The starting design is a 63-residue minibinder that rests against a carbonic anhydrase from Oceanobacillus arenosus.

Target sequence: MEINEMKKMLFVIGTNPEMEQLIKKEIKHIDPKNIIILQRFHPEILHPFDDLMKDILISVYLEGVQEIYVAEDDIEYTNNIYSSLSQNKELQQKIKAFDSTEITKSSENDISEWLIGKSLDNKIESNTKIIREHPLMPSEVVVNKLYPDKKNSKLLLNRDI

Starting design: SSSSSEESRELLEIVQRMVRQIENLEEAADFLRRMIPLFKGYDPELVEQLEELLAELEARARQ

Modelled complex:
């Protein structure tokens, strides 16, 4: 992976430990003042008004981010998060109790969708597109997608082709 | 379903509100032209509604 150590960088990443370790390895010699990390269990930008997109824009305008790196969590890892939450008995019991009081007014899926996020056909490449093409994103900001090379324990950059 | 339709309506209302705050009609249309593609992977039904809004703005800008 090729990183410009002199520029302010933003990493938009999930929680997959394999990806997190690769990123930490790549940036460990870079001045921490030049690095911002936005980490989410669900790092998908659902639409241009998403709270994550807002934080990205704030990082650009307030903190002077010049390069953005978007890391992809694979589908298996993402599904494991959902599966783990679905198997948590205390959480599921509370969701059921909440729905039975009619507080949600519609269906039990509303609470689950709020916590877990909506299932999307979008890929991490859609995050890159939304960020890069956002009307409020300065054209000077470079947006890169990161891919893990698990066989060589390293990160690959911009595989758009 | 009703949950998906309600979310689309809320996002449409947000976009409409932002567009109304832009005084110049051609700038409002330009903003909407750039915004619409960003919804295509998320909500195609919303995209159709936003394209109708864009057509209305373009017609008004020609007047």
């Amino acid at each position: 992976m090729e990183i410009n150590e002199m520029k302010k960088m933003l990493f938009v990443i999930g929680t997959n430990p394999e990806m997190e370790q690769l990123i930490k390895k790549e940036i460990k010699h870079i001045d921490p003042k030049n690095i911002i990390i936005l980490q989410r269990f669900h790092p998908e930008i659902l639409h241009p008004f998403d709270d994550l997109m807002k934080d990205i824009l704030i990082s650009v305008y307030l903190e002077g981010v010049q390069e953005i790196y978007v890391a992809e969590d694979d589908i298996e890892y993402t599904n494991n998060i959902y599966s783990s939450l679905s198997q948590n008995k205390e959480l599921q019991q509370k969701i059921k109790a909440f729905d039975s009081t009619e507080i949600t007014k519609s269906s039990e899926n509303d609470i689950s969708e709020w916590l877990i996020g909506k299932s999307l056909d979008n890929k991490i490449e859609s995050n890159t597109k939304i960020i890069r093409e956002h009307p409020l994103m300065p054209s000077e900001v470079v947006v890169n997608k990161l891919y893990p090379d698990k066989k060589n324990s390293k990160l690959l950059l911009n595989r758009d082709i | 379903s009703s949950s998906s339709s309600e979310e689309s309506r809320e996002l449409l209302e947000i976009v409409q509100r932002m567009v109304r705050q832009i005084e110049n009609l051609e700038e409002a249309a330009d903003f909407l032209r750039r915004m619409i593609p960003l919804f295509k992977g998320y909500d195609p039904e919303l995209v159709e509604q936003l394209e109708e809004l864009l057509a209305e703005l373009e017609a008004r800008a020609r007047q």

On the binder's first helix, L11, I14, V15 and M18 gather around target F49, while E7 forms a salt bridge with target K118. On its second helix, F31, R34 and M35 meet target P135, and M35, L38, F39 and Y42 cover the target loop from L46 to F49. All structures and binding effects here are computed, so they are plausible estimates rather than measurements.

Each variant is compared with the parent sequence, the best design so far.

## Variant 1: R34K and M35R

Swapping R to K at position 34 and M to R at position 35 lowers predicted affinity. The parent's M35 lies against target P48, F49 and P135, and the variant has no reliable pose. A charge probably suits that nonpolar patch poorly, though either swap could be responsible.

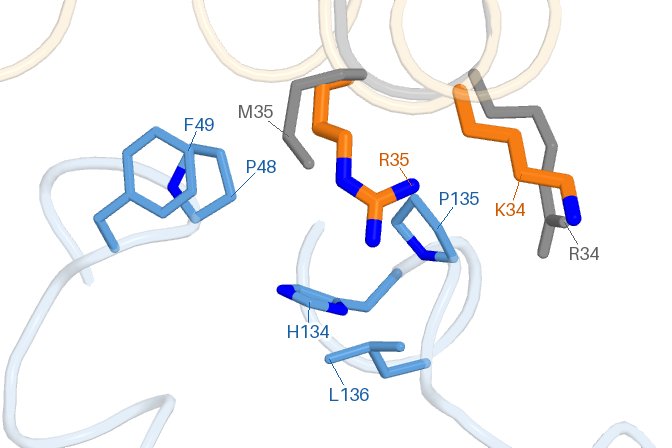
R34K and M35R are overlaid on the parent's pose near target P48, F49 and P135, with old side chains gray, new ones orange and target residues blue. Each close-up shows one of several predicted models, with close polar atoms joined by dashes; only those that persist from model to model count as bonds in the text.

## Variant 2: M35L

With M to L at position 35, predicted affinity rises. Leucine keeps methionine's contacts with target P48, F49 and P135. Being less flexible, it may fill the same nonpolar space at a smaller cost in lost motion. This variant becomes the parent sequence.

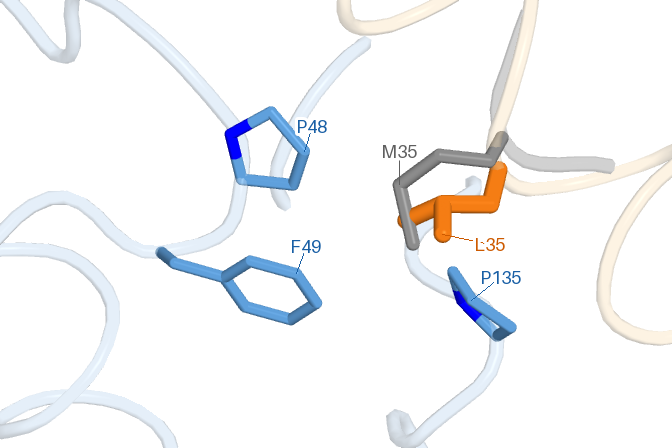
M35L is shown with target P48, F49 and P135.

## Variant 3: R34H

R to H at position 34 is predicted to be harmful. The parent's arginine hydrogen-bonds to the backbone of target H134 and leans on P135. Histidine makes no lasting contact, presumably because it lacks the reach. R34 stays.

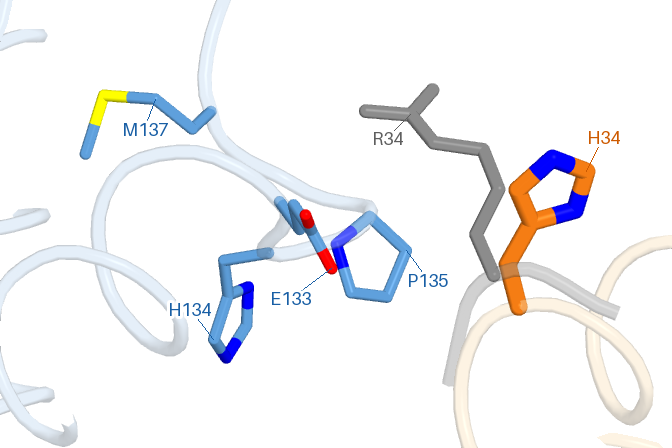
R34H is shown with target E133, H134, P135 and M137.

## Variant 4: P37F

Predicted affinity falls sharply with P to F at position 37. The proline only grazes target E125, so lost contact hardly explains why the variant finds no dependable pose. The ring may crowd the interface edge, or proline may help shape the second helix.

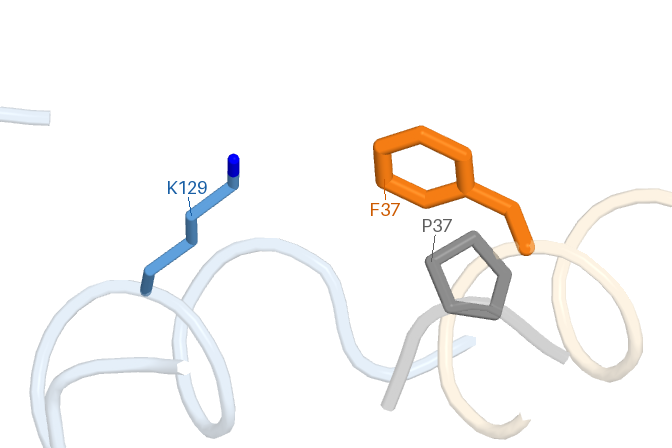
P37F is shown with target K129.

## Variant 5: I14L and L38W

I to L at position 14 with L to W at position 38 is computed to be strongly unfavorable. Binder I14 touches target F49, and L38 nestles among target P48, I130 and H134. No convincing pose remains. Tryptophan may be too bulky here, but its effect is not isolated.

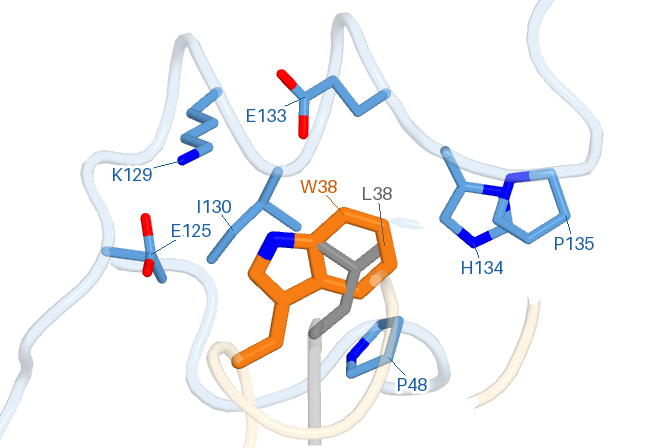
L38W is shown with target residues including P48, I130 and H134.

## Variant 6: S3G

S to G at position 3 is predicted to be harmless, leaving affinity about level. Neither residue, in the binder's opening loop, holds a contact with the target. The parent sequence is kept.

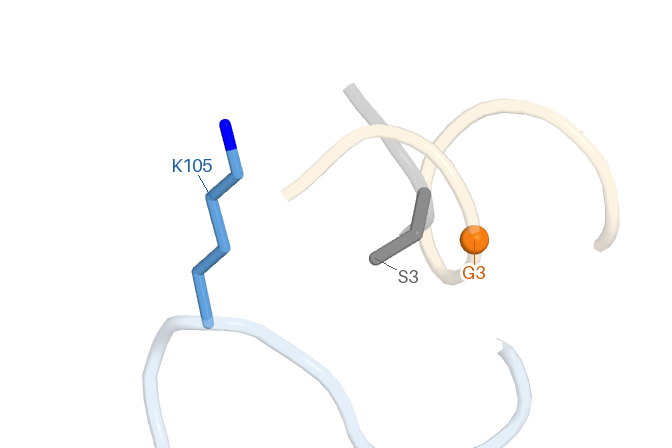
S3G is shown with target K105.

## Variant 7: R17L and F39W

Pairing R to L at position 17 with F to W at position 39 decreases predicted affinity. Position 17 stays clear of the target, and tryptophan meets target H47, P48 and F49 just as phenylalanine does. The contacts leave the decline unexplained.

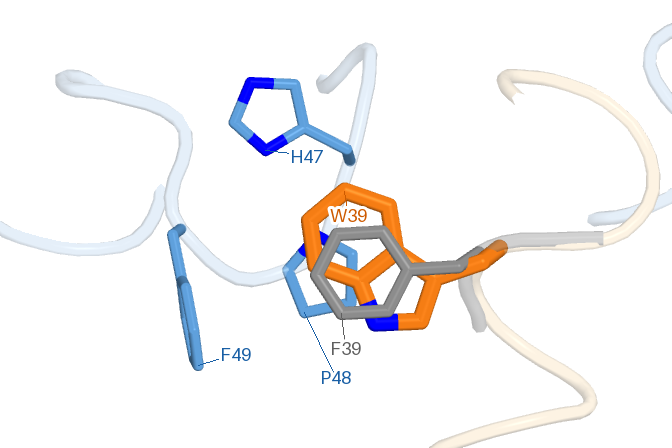
F39W is shown with target H47, P48 and F49.

## Variant 8: R34G and F39L

Predicted affinity falls with R to G at position 34 and F to L at position 39. Glycine gives up the hydrogen bond to target H134 and only brushes E133 and P135. Leucine retains target P48 but loses H47 and F49, and binder L38 parts from target H134. Both smaller residues plausibly thin the interface.

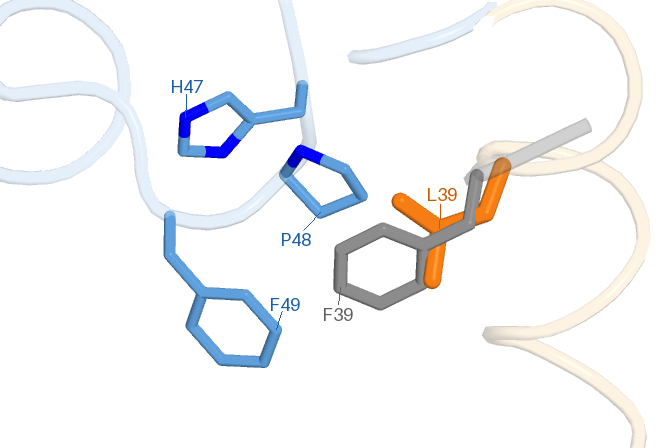
F39L is shown with target H47, P48 and F49.

## Variant 9: M18E and F39M

M to E at position 18 plus F to M at position 39 is predicted to be very harmful. Both original residues touch target F49, and the variant cannot be placed with confidence. A charge beside that ring, the loss of the binder's own ring, or both could be the cause.

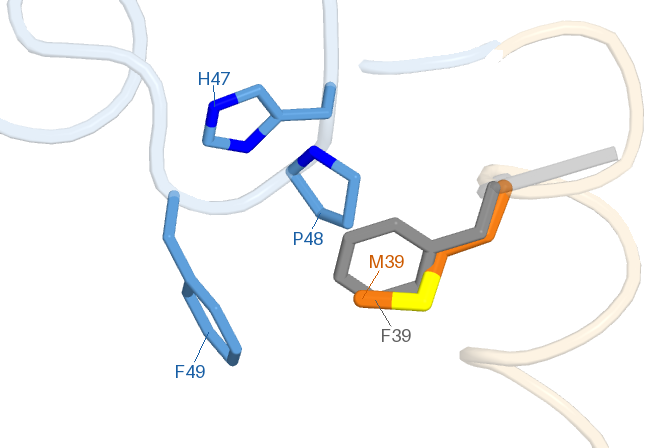
F39M is overlaid on the parent's pose beside target H47, P48 and F49.

## Variant 10: F31V and F39R

After F to V at position 31 and F to R at position 39, predicted affinity decreases greatly. The parent's F31 covers target P135 and L136, while F39 covers target H47 through F49. Shrinking one and charging the other likely weakens packing on both loops, and the pose becomes uncertain.

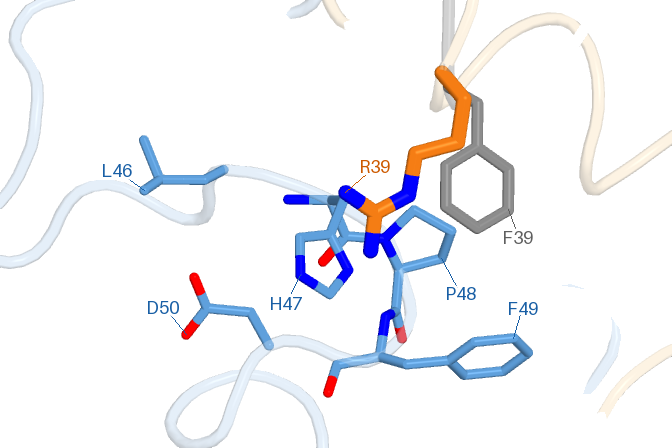
F39R is overlaid on the parent's pose beside target L46 through D50.

## Variant 11: V15P and L38F

V to P at position 15 with L to F at position 38 brings a steep fall in predicted affinity. No trustworthy pose emerges. Proline may disrupt the first helix where it meets target F49, and phenylalanine may overfill leucine's place among target P48, I130 and H134.

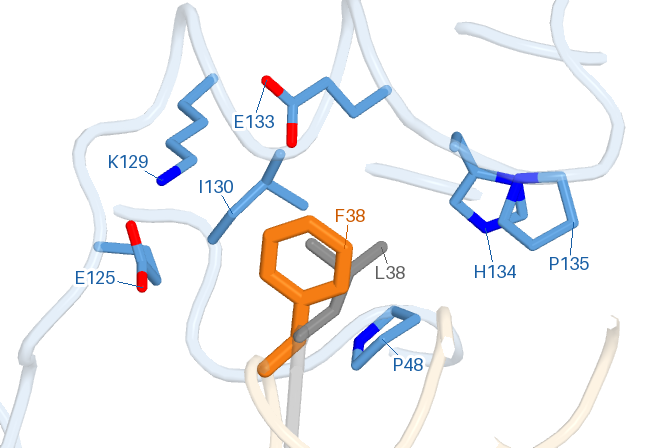
L38F is shown with target residues including P48, I130 and H134.

## Variant 12: E7L and L35M

E to L at position 7 with L to M at position 35 is computed to be highly unfavorable. The binder has no settled pose. Restoring methionine undoes the earlier gain, but the starting design docks with M35, so losing E7 probably matters too. Its faint touch on target H47 in the parent does not explain why.

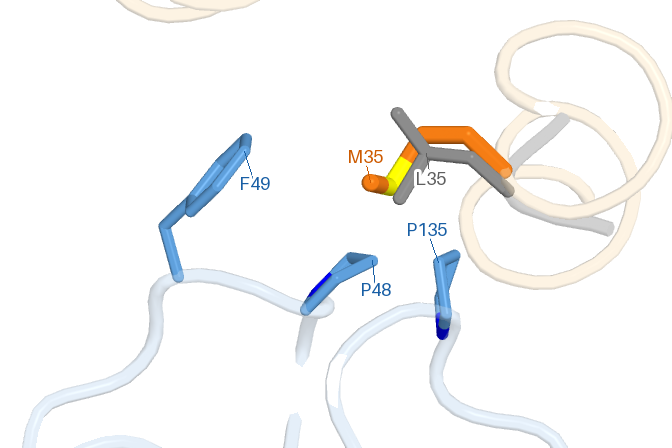
L35M is shown with target P48, F49 and P135.

## Variant 13: R34Y and L38I

Predicted affinity decreases with R to Y at position 34 and L to I at position 38. Tyrosine lies against target P48, E133, H134 and P135, hydrogen-bonding to the backbone of I130 instead of H134. Isoleucine keeps target P48 and I130 but trades H134 for H47 and E125.

The binder shifts, bringing its P37 onto target E125 and taking its L35 off target P135. The new contacts apparently fail to make up for the old arrangement.

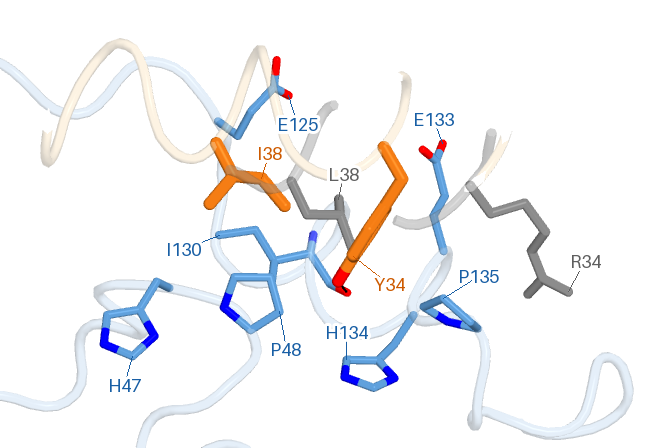
R34Y and L38I are shown with target residues including P48, I130, H134 and P135.

## Variant 14: R34E and L35P

R to E at position 34 alongside L to P at position 35 is predicted to be severely harmful. The pose is no longer well defined. Glutamate cannot donate arginine's hydrogen bond to target H134, and proline may distort the helix where leucine meets target P48, F49 and P135.

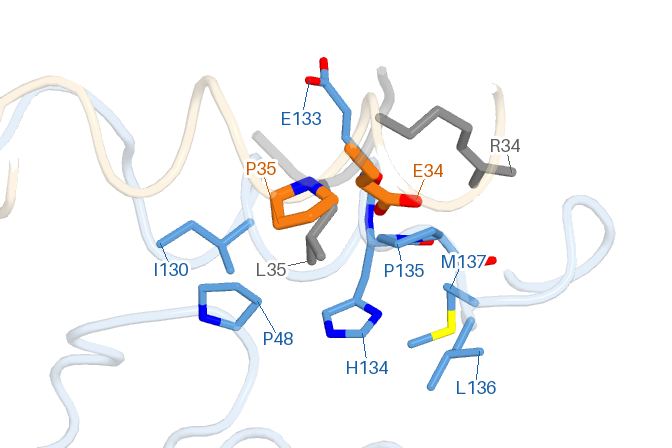
R34E and L35P are overlaid on the parent's pose near target P48, E133, H134 and P135.

## Variant 15: L35V and P37G

With L to V at position 35 and P to G at position 37, predicted affinity falls a long way. No reliable pose is found. Valine may be too short to span target P48, F49 and P135, while glycine may loosen the helix. The parent is unchanged.

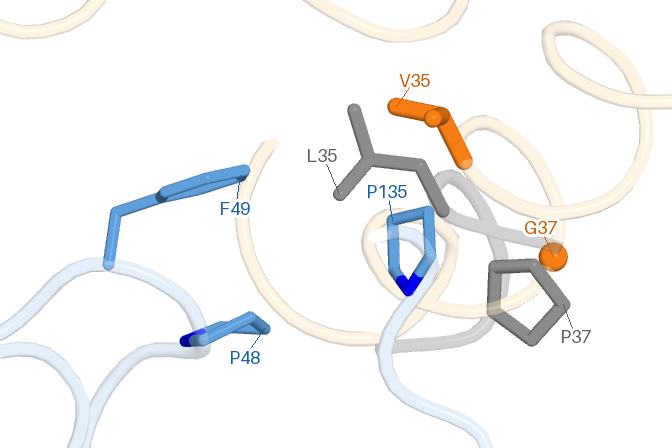
L35V and P37G are shown with target P48, F49 and P135.

## Variant 16: G41P

G to P at position 41 increases predicted affinity. Glycine skims target L120, and proline lightly touches both L120 and N122. So little added contact suggests that stiffening the end of the second helix may contribute. P41 joins the parent sequence.

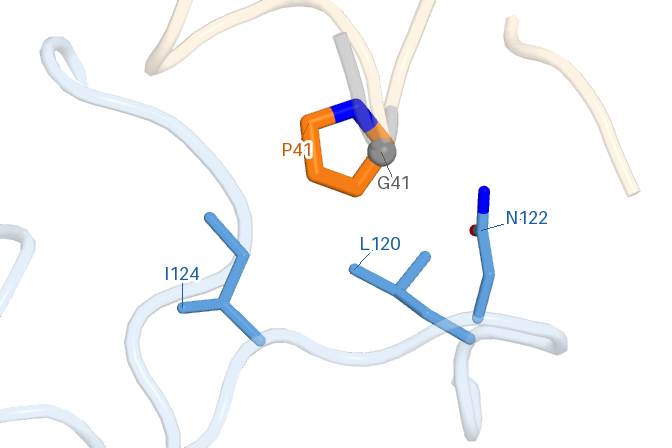
G41P is shown with target L120, N122 and I124.

## Variant 17: S3P and I14Q

S to P at position 3 with I to Q at position 14 is predicted to be helpful. Position 3 still has no lasting target contact, and glutamine rests on target F49 as isoleucine does. The contacts reveal neither the reason nor which swap matters. Both carry forward.

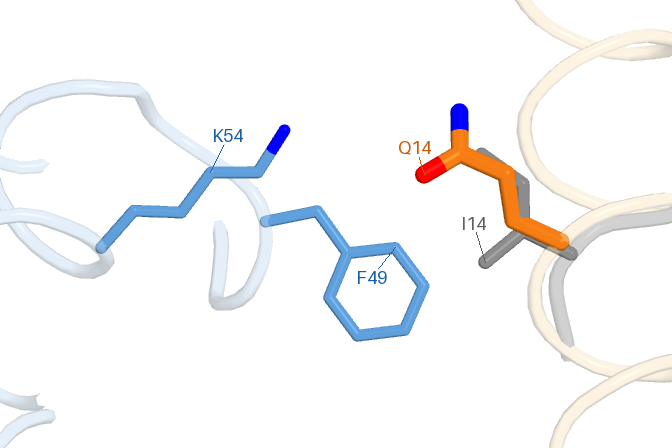
I14Q is shown with target F49 and K54.

## Variant 18: V15A and E27D

V to A at position 15 with E to D at position 27 is computed to be favorable. Alanine still touches target F49, and neither acidic residue engages the target. Alanine's preference for helices might help, though the swaps are not separated. Both are kept.

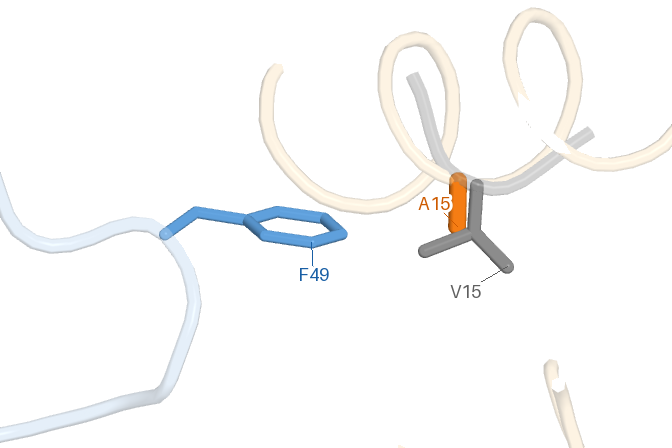
V15A is shown with target F49.

## What the predictions favor

Variant 18 is the best design overall, with a confidently modelled interface and far higher predicted affinity than the start. It carries S3P, I14Q, V15A, E27D, M35L and G41P.

Final design: SSPSSEESRELLEQAQRMVRQIENLEDAADFLRRLIPLFKPYDPELVEQLEELLAELEARARQ

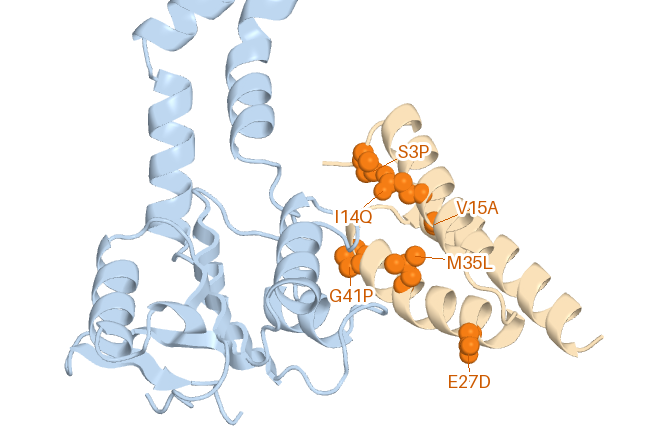
The final complex shows the target in pale blue, the binder in pale orange and the changed side chains as orange spheres.

The predictions favor mostly nonpolar coverage of the target loops around F49 and P135. Binder L11, Q14, A15 and M18 surround target F49, with room for a polar side chain at 14 and a small one at 15. Binder F31 covers target P135 and L136, and Y42 meets target L46, H47 and L120.

At the center, they favor arginine at binder position 34 to reach the backbone of target H134, leucine at 35 to link the loops, leucine at 38 against target P48, and phenylalanine at 39 over target H47 through F49. At the edge, proline is preferred at 37 and 41.

Swaps to avoid include charges at binder positions 18, 35 or 39, large rings at 37 or 38, and proline at 15 or 35. Most of these appear only in paired swaps, so their individual costs remain uncertain.